Target, a DUF5655 domain-containing protein: MSESADDAIAAFFAGKPHSLEIFTVLRELIAANGPAELSVASQIGFGRARKFAWVSLYNISGRNPEGTVQIMLAIDREIAGPPVYRVNQVGRARWNHLVVVHSLAEAHDPELADLIAAAYRFGAK

Starting antibody Fv: VH: QVQLVQSGAEVKKPGSSVKVSCKASGGTLRRTLISWVRQAPGQGLEYLGWIIIRNGIAKYNEKFKGRVTITADKSTSTAYMELSSLRSEDTAVYYCARSDYSATKGFSWLEYWGQGTMVTVSS VL: DVVMTQSPLSLPVTLGQPASISCRSSQSLLASDGNTYLYWFQQRPGQSPRRLIYKNGNRDSGVPDRFSGSGSGTDFTLKISRVEAEDVGVYYCMQSIDFPFTFGQGTKLEIK

Computed backbone of the complex, before any changes:
């Protein structure tokens, strides 16, 4: 069942082994909070009752730099400051938090794990 | 074979701290999460928190926030749980348990257990 | 926190007879991925807990086939088809759908 999702993930990161390593850490951090449904399309989405995280390849110039991954985290409040690159309110009780991850060291940032946990709780509703 | 070996029993005075170790071996240690669970005498099981050994990221049961610190030494595959400001009600057997991650199944929660460490808090 | 409630808390059983242990959760343990995040553990006297059942109905390796887990949503059952002397101990259910993970109070199985 998950084997076709793993094939889709491999295709999503084709030619980008460092970005795949970063994604693998992010996926583990999400899974450590509890169950979530993974979907692969133009982004990799994670959901419970609703989606709460979206992983995409960073694309400043129309070509994604290898070794960079971005994650958008939906949370019911504004959380400013590092590692959040950008936060936008997109609903009355919803703020989208963009984190751009450039390395495994950044993927292991405890502050990022905390943001993921807050997004996971947002996904329960 | 997967093994979790914990440090020996401890007797502590109220107000002090205790640090229990849990050494993991066997299997694929790359994606190992260690949980800490305690059991007071004659009582049930209570979850304290977890740590991912490889990266040191930990999560705590809010009930114990400020008193529990969970750490890891990835070079020895050892997790540690430190409980501070000990009280008599902290007298319990402290277990570590191992959950391994796979991409297809996620974490296999609390699959393997250590032998337990008795911590007795008495004046 | 998700509250896990077991019944009975004490279960005397005659050797060779079936046993049934109930566990109820304060919220559904069914996740959007279709899995039910309910686990059963056995703790024999003087021993560490041992996982028997993961994700509701899946028996761990080395667990005898007389043990089975079933249920859905908020209501779960561990069954032992024929109780043996080695089955004496305390049985706990646990949920992993929401942190902190929580256990039922335990059911002490005894031989009459």
């Amino acid at each position: 069942m998950s084997e076709s999702a793993d094939d889709a993930i491999a295709a999503f990161f084709a030619g980008k082994p460092h970005s795949l390593e970063i994604f693998t850490v992010l996926r583990e951090l999400i899974a450590a909070n509890g169950p979530a449904e993974l979907s692969v399309a133009s982004q990799i989405g994670f959901g419970r009752a609703r989606k709460f995280a979206w992983v995409s390849l960073y694309n400043i110039s129309g070509r994604n730099p290898e070794g960079t991954v971005q994650i958008m985290l939906a949370i019911d409040r504004e959380i400013a400051g590092p590692p959040v690159y950008r936060v936008n309110q997109v609903g009355r009780a919803r703020w989208n938090h963009l984190v751009v991850v450039h390395s495994l060291a950044e993927a292991h940032d405890p502050e990022l794990a905390d943001l993921i946990a807050a997004a996971y709780r947002f996904g329960a509703k | 074979q997967v093994q979790l070996v914990q440090s020996g029993a401890e007797v502590k005075k109220p107000g002090s701290s205790v640090k229990v170790s849990c050494k993991a071996s066997g299997g694929t240690l790359r994606r190992t999460l260690i949980s800490w669970v305690r059991q007071a005498p004659g009582q049930g099981l209570e979850y304290l928190g977890w740590i991912i050994i490889r990266n040191g990221i930990a999560k705590y049961n809010e009930k114990f926030k400020g008193r529990v610190t969970i750490t890891a030494d990835k070079s020895t595959s050892t997790a540690y749980m430190e409980l501070s400001s000990l009280r008599s009600e902290d007298t319990a057997v402290y277990y570590c348990a191992r959950s391994d991650y796979s991409a297809t199944k996620g974490f296999s929660w609390l699959e393997y257990w250590g032998q337990g460490t008795m911590v007795t808090v008495s004046s | 926190d998700v509250v896990m409630t077991q019944s009975p808390l004490s279960l005397p059983v005659t050797l060779g007879q079936p046993a049934s242990i109930s566990c109820r959760s304060s919220q559904s343990l069914l996740a959007s991925d279709g899995n039910t995040y309910l686990y059963w553990f056995q703790q024999r006297p003087g021993q560490s807990p041992r996982r028997l059942i993961y994700k509701n109905g899946n028996r761990d390796s080395g667990v005898p086939d007389r043990f089975s887990g079933s249920g859905s949503g908020t209501d779960f059952t561990l069954k032992i088809s024929r109780v043996e002397a080695e089955d004496v101990g305390v049985y706990y259910c646990m949920q992993s759908i929401d942190f902190p993970f929580t256990f039922g109070q335990g059911t002490k199985l005894e031989i009459k």

The site centred on a target helix bearing R27, E28, L29, A31, A32 and N33, together with the following loop around P35. H108 and A113, from a later helical region, lay alongside. In the starting design, the second and third complementarity-determining regions of the heavy chain (CDR-H2 and CDR-H3) covered the helical surface, while CDR-L1 and CDR-L3 of the light chain met P35.

Antibody residues are marked HC (heavy chain) or LC (light chain) and numbered sequentially along each chain. All structures and effects on binding were predicted computationally, and none was measured. Each variant was built on the running best and compared with it.

HC N55→T improved predicted binding and was carried forward. Both the asparagine and the threonine at this CDR-H2 position rested against target H108. The compact, branched threonine may have fitted the histidine ring better, but the unchanged contacts offered no clear explanation.

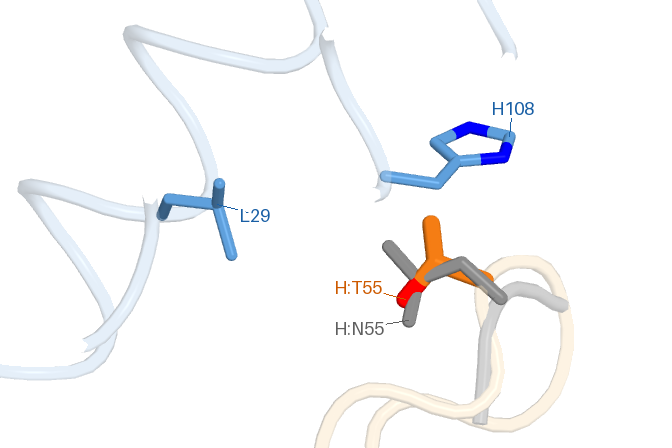
HC N55→T beside target L29 and H108, with the old side chain in gray, the new one in orange and target residues in blue. In every panel, a dashed line is a polar contact in that particular model; only those that persist from model to model count as bonds in the text.

HC W109→L greatly weakened the modelled interaction and was discarded. The CDR-H3 tryptophan had lain against target A32, and with leucine the antibody could not be placed reliably on the target. An exposed alanine leaves room for a broad ring to approach a helix closely, and leucine was probably too small to fill that space.

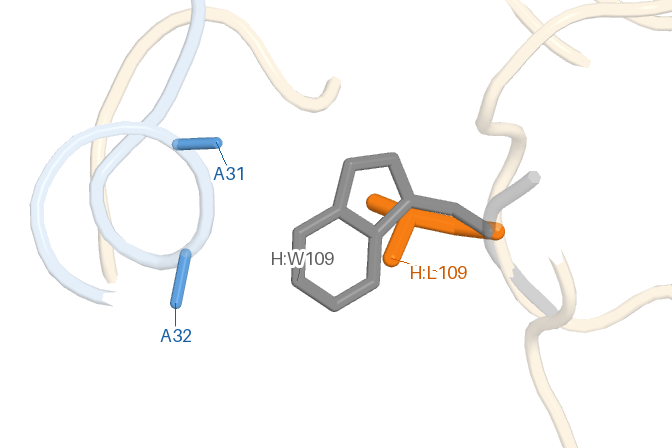
HC W109→L, superimposed on the earlier design's pose, with target A31 and A32.

LC S32→T left predicted binding essentially unchanged, so serine was retained. Either side chain at this CDR-L1 position only grazed target E37, G47 and R48. The added methyl group apparently met neither an obstacle nor a useful surface.

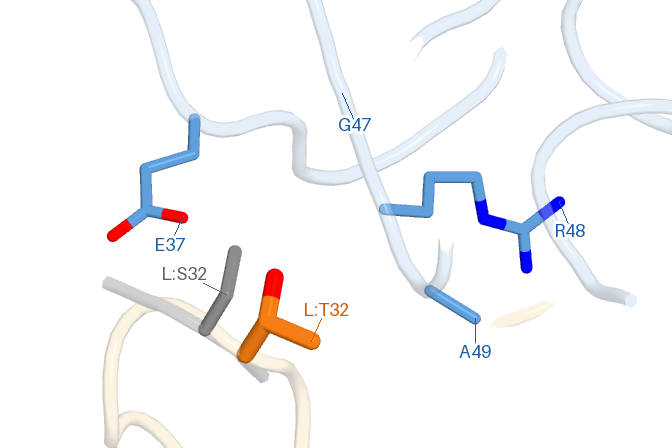
LC S32→T with target E37, G47, R48 and A49.

HC I52→T ranked far lower than the running best. The CDR-H2 isoleucine had made only marginal contact with target L29 and A32, yet the threonine variant had no dependable binding geometry. Direct contacts did not account for so large an effect. A smaller, more polar residue may have disturbed the nonpolar environment near L29 or the support of the CDR itself.

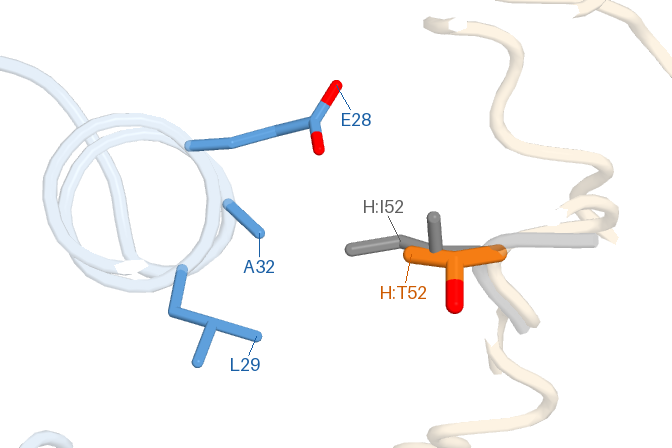
HC I52→T with target E28, L29 and A32.

The combination of HC Y101→F, HC A103→G and HC T104→P was predicted to be very harmful and was dropped. In the unmutated CDR-H3, the tyrosine had covered target E28 and A31, the alanine had formed a backbone hydrogen bond to target R27, and the threonine had brushed target D6. The placement of the variant was uncertain. Loss of the tyrosine hydroxyl, extra flexibility from glycine and a backbone constraint from proline were all possible causes that could not be separated.

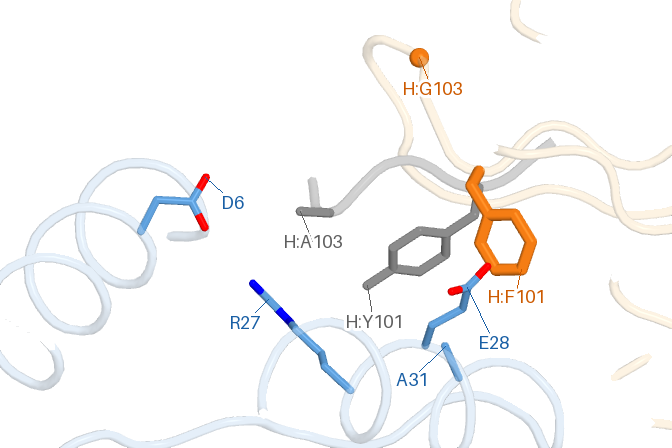
HC Y101→F and HC A103→G, overlaid on the earlier design's pose, with target D6, R27, E28 and A31.

With LC Y37→L, predicted binding was sharply reduced. The CDR-L1 tyrosine had sat against target P35, whereas the leucine variant gave no trustworthy model of the complex. Aromatic faces pair well with proline rings, and an aliphatic side chain probably could not reproduce that fit.

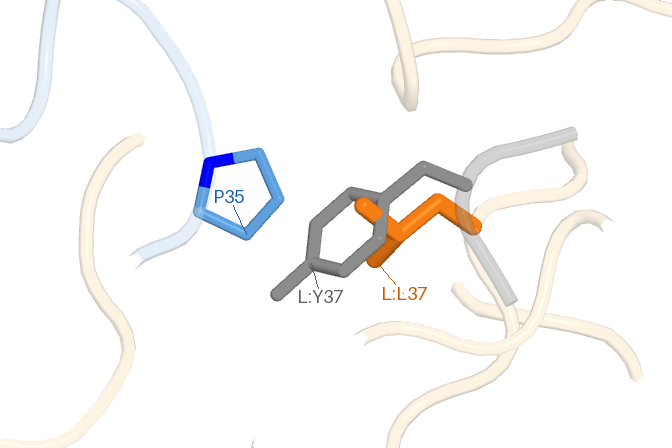
LC Y37→L beside target P35.

LC Y37→R also ranked far lower, and tyrosine stayed. Again the antibody had no well-defined position, so no replacement for the contact with target P35 could be identified. Taken with the leucine result, this suggested that neither hydrophobicity alone nor a long side chain with a flat, charged tip could stand in for the ring.

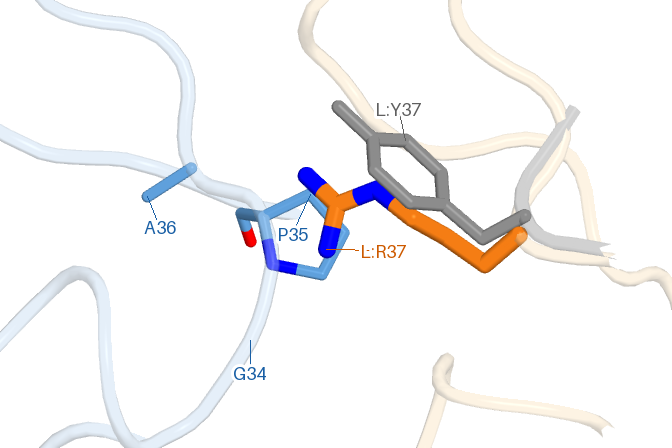
LC Y37→R, placed on the earlier design's pose, with target G34, P35 and A36.

HC Y101→L made the modelled interaction much weaker and was not kept. The tyrosine had spanned target E28 and A31, about one helical turn apart, while the contacts of leucine could not be assigned with confidence. This single mutation showed that the position was sensitive in its own right, probably because a ring offers the helix more reach and a flatter surface.

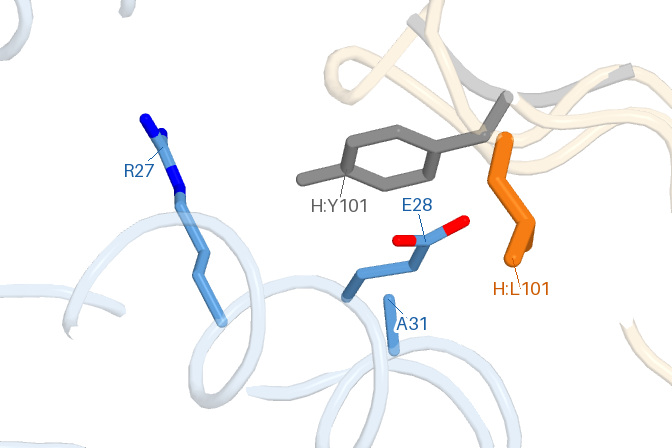
HC Y101→L, superimposed on the earlier design's pose, with target R27, E28 and A31.

LC A31→F greatly improved predicted binding, and the variant became the running best. Alanine had reached only target P35, whereas phenylalanine extended from CDR-L1 across target P35, A36, E37 and R48. Its neighbour LC S32 also gained a hydrogen bond to target E37, although HC R31 lost a salt bridge with target E28. The ring probably buried surface that alanine had left open, including the nonpolar stems of charged side chains, and the gains here appeared to outweigh the lost ion pair.

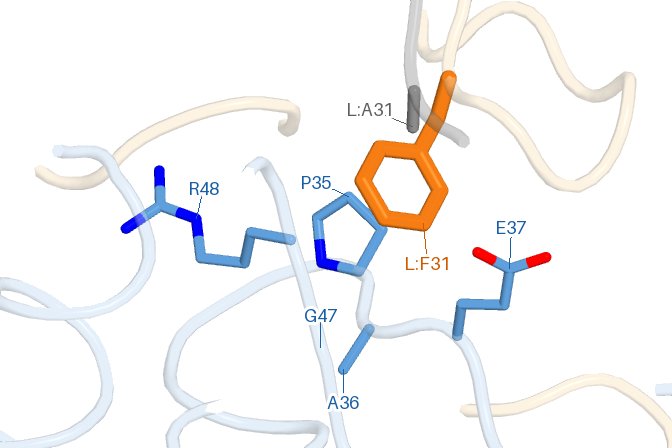
LC A31→F with target P35, A36, E37, G47 and R48.

HC Y101→R was predicted to be strongly harmful, leaving the running best as it was. In place of the tyrosine ring on the helix, arginine brought a positive charge close to target R27. Repulsion may have contributed despite the nearby acidic target E28. Because uncharged leucine had also fared badly, loss of the tyrosine's packing was the likelier common cause.

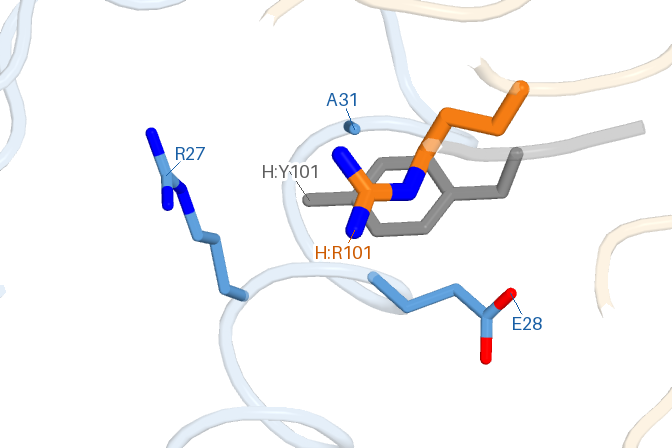
HC Y101→R with target R27, E28 and A31.

Together, HC I57→L, HC Y101→P and HC W109→V ranked far lower and were rejected. The isoleucine had contacted target L29, H108 and A113, the tyrosine target E28 and A31, and the tryptophan target A32. No reliable arrangement of the complex emerged after mutation. Removal of both aromatic residues was a plausible cause, given the earlier single mutations, so little could be concluded about leucine at HC 57.

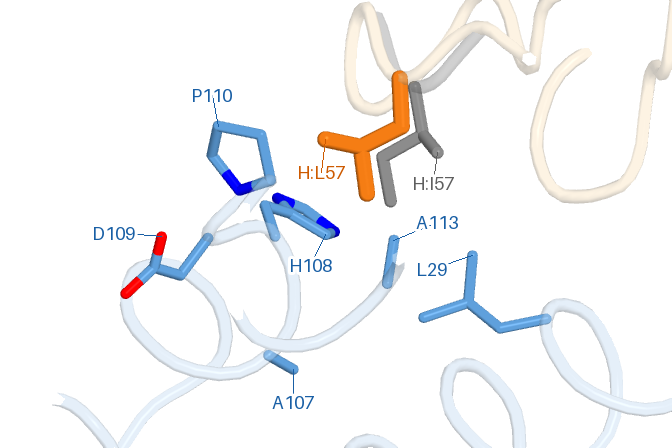
HC I57→L among target residues including L29, H108 and A113.

Together, HC T32→Y, HC A103→L and LC I97→W strengthened the modelled interaction, and all were carried forward. In CDR-H1, threonine had made no consistent target contact, while tyrosine just reached target E28. Leucine preserved the backbone hydrogen bond to target R27 and added packing against that residue, and tryptophan in CDR-L3 lay against target P35 as isoleucine had. HC R31 also settled against target E28 and regained its salt bridge. The larger side chains may have filled out the margins of the interface, but the gain could not be assigned to any one mutation.

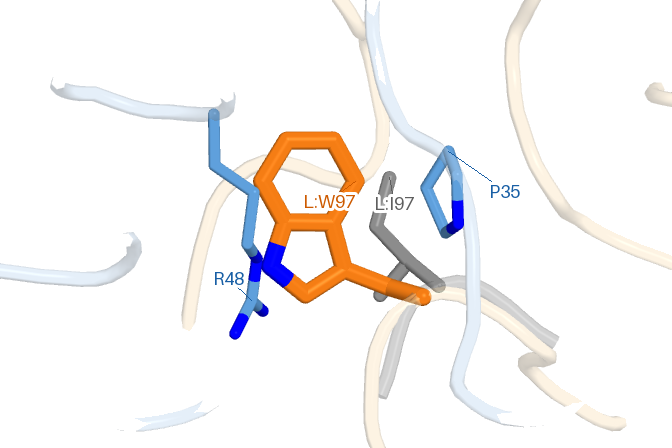
LC I97→W with target P35 and R48.

HC K59→W greatly reduced predicted binding, so lysine was kept. This CDR-H2 lysine, hydrogen-bonded to target N33 in the starting design, lay near the similarly charged target R121 in the running best. Tryptophan removed that pairing and contacted target A117, while the salt bridge to target E28 passed from HC R31 to HC R54. The local contacts did not explain the loss, although the exchange of partners suggested that the bulky ring had shifted the heavy chain on the helix.

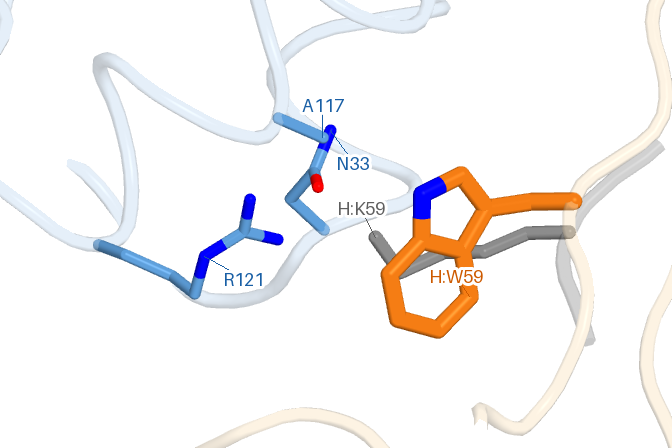
HC K59→W with target N33, A117 and R121.

After LC F31→I, the modelled interaction was much weaker, and phenylalanine was retained. Isoleucine held on to target P35 but gave up A36, E37 and R48. New backbone hydrogen bonds from LC W97 to target R48 and Y120 did not compensate. Like alanine, isoleucine seemed to lack the reach and flat face needed to cover this patch.

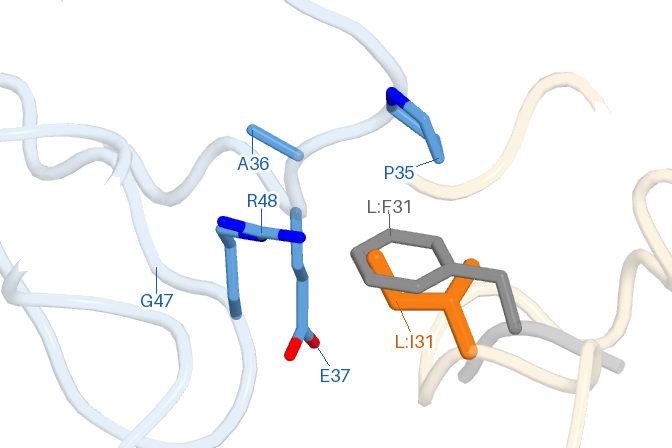
LC F31→I with target P35, A36, E37, G47 and R48.

The variant carrying HC L103→Q, HC F107→M and LC S96→G ranked lower and was set aside. Glutamine kept the backbone hydrogen bond and packing at target R27 and added hydrogen bonds to target T24 and R27. Methionine maintained the CDR-H3 phenylalanine's contacts with target A31 and A32 but lost E28, and glycine, like serine, only skimmed target G34 and P35. Lost aromatic packing, a looser CDR-L3 or the cost of stripping water from glutamine could each have offset the new hydrogen bonds.

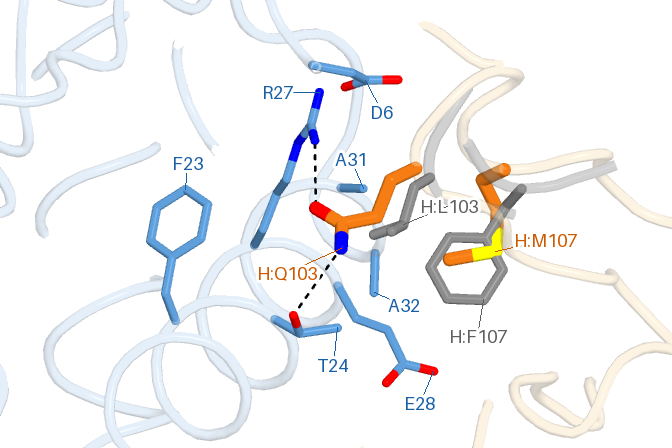
HC L103→Q and HC F107→M among target residues including T24, R27, E28, A31 and A32.

The best design overall carried HC T32→Y, HC N55→T, HC A103→L, LC A31→F and LC I97→W. It ranked far higher than the starting design, and its interface was predicted with confidence.

Final antibody Fv: VH: QVQLVQSGAEVKKPGSSVKVSCKASGGTLRRYLISWVRQAPGQGLEYLGWIIIRTGIAKYNEKFKGRVTITADKSTSTAYMELSSLRSEDTAVYYCARSDYSLTKGFSWLEYWGQGTMVTVSS VL: DVVMTQSPLSLPVTLGQPASISCRSSQSLLFSDGNTYLYWFQQRPGQSPRRLIYKNGNRDSGVPDRFSGSGSGTDFTLKISRVEAEDVGVYYCMQSWDFPFTFGQGTKLEIK

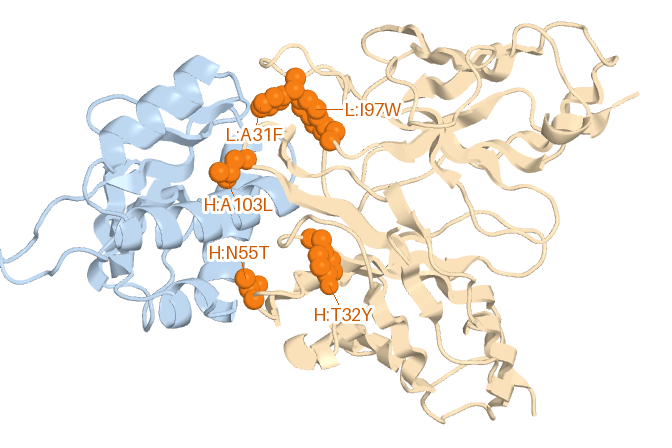
The whole final complex, with the target in pale blue, the antibody in pale orange and side chains that differ from the start as orange spheres.

Overall, the predictions favoured aromatic cover over two neighbouring target surfaces. On the helix, HC Y101, HC F107 and HC W109 together covered target E28, A31 and A32. At the loop, LC F31, LC Y37 and LC W97 surrounded target P35, with LC F31 reaching on to A36, E37 and R48. Around this core, the preferred residues were isoleucine at HC 52 near target L29, threonine at HC 55 against target H108, and lysine over tryptophan at HC 59. HC Y32, HC L103 and LC W97 were supported only as a group. The predictions argued against aliphatic replacements for the rings at HC 101, HC 109, LC 31 and LC 37, against arginine at HC 101 or LC 37, and against a small polar residue at HC 52. Extra hydrogen bonds did not rescue variants that had given up an aromatic ring.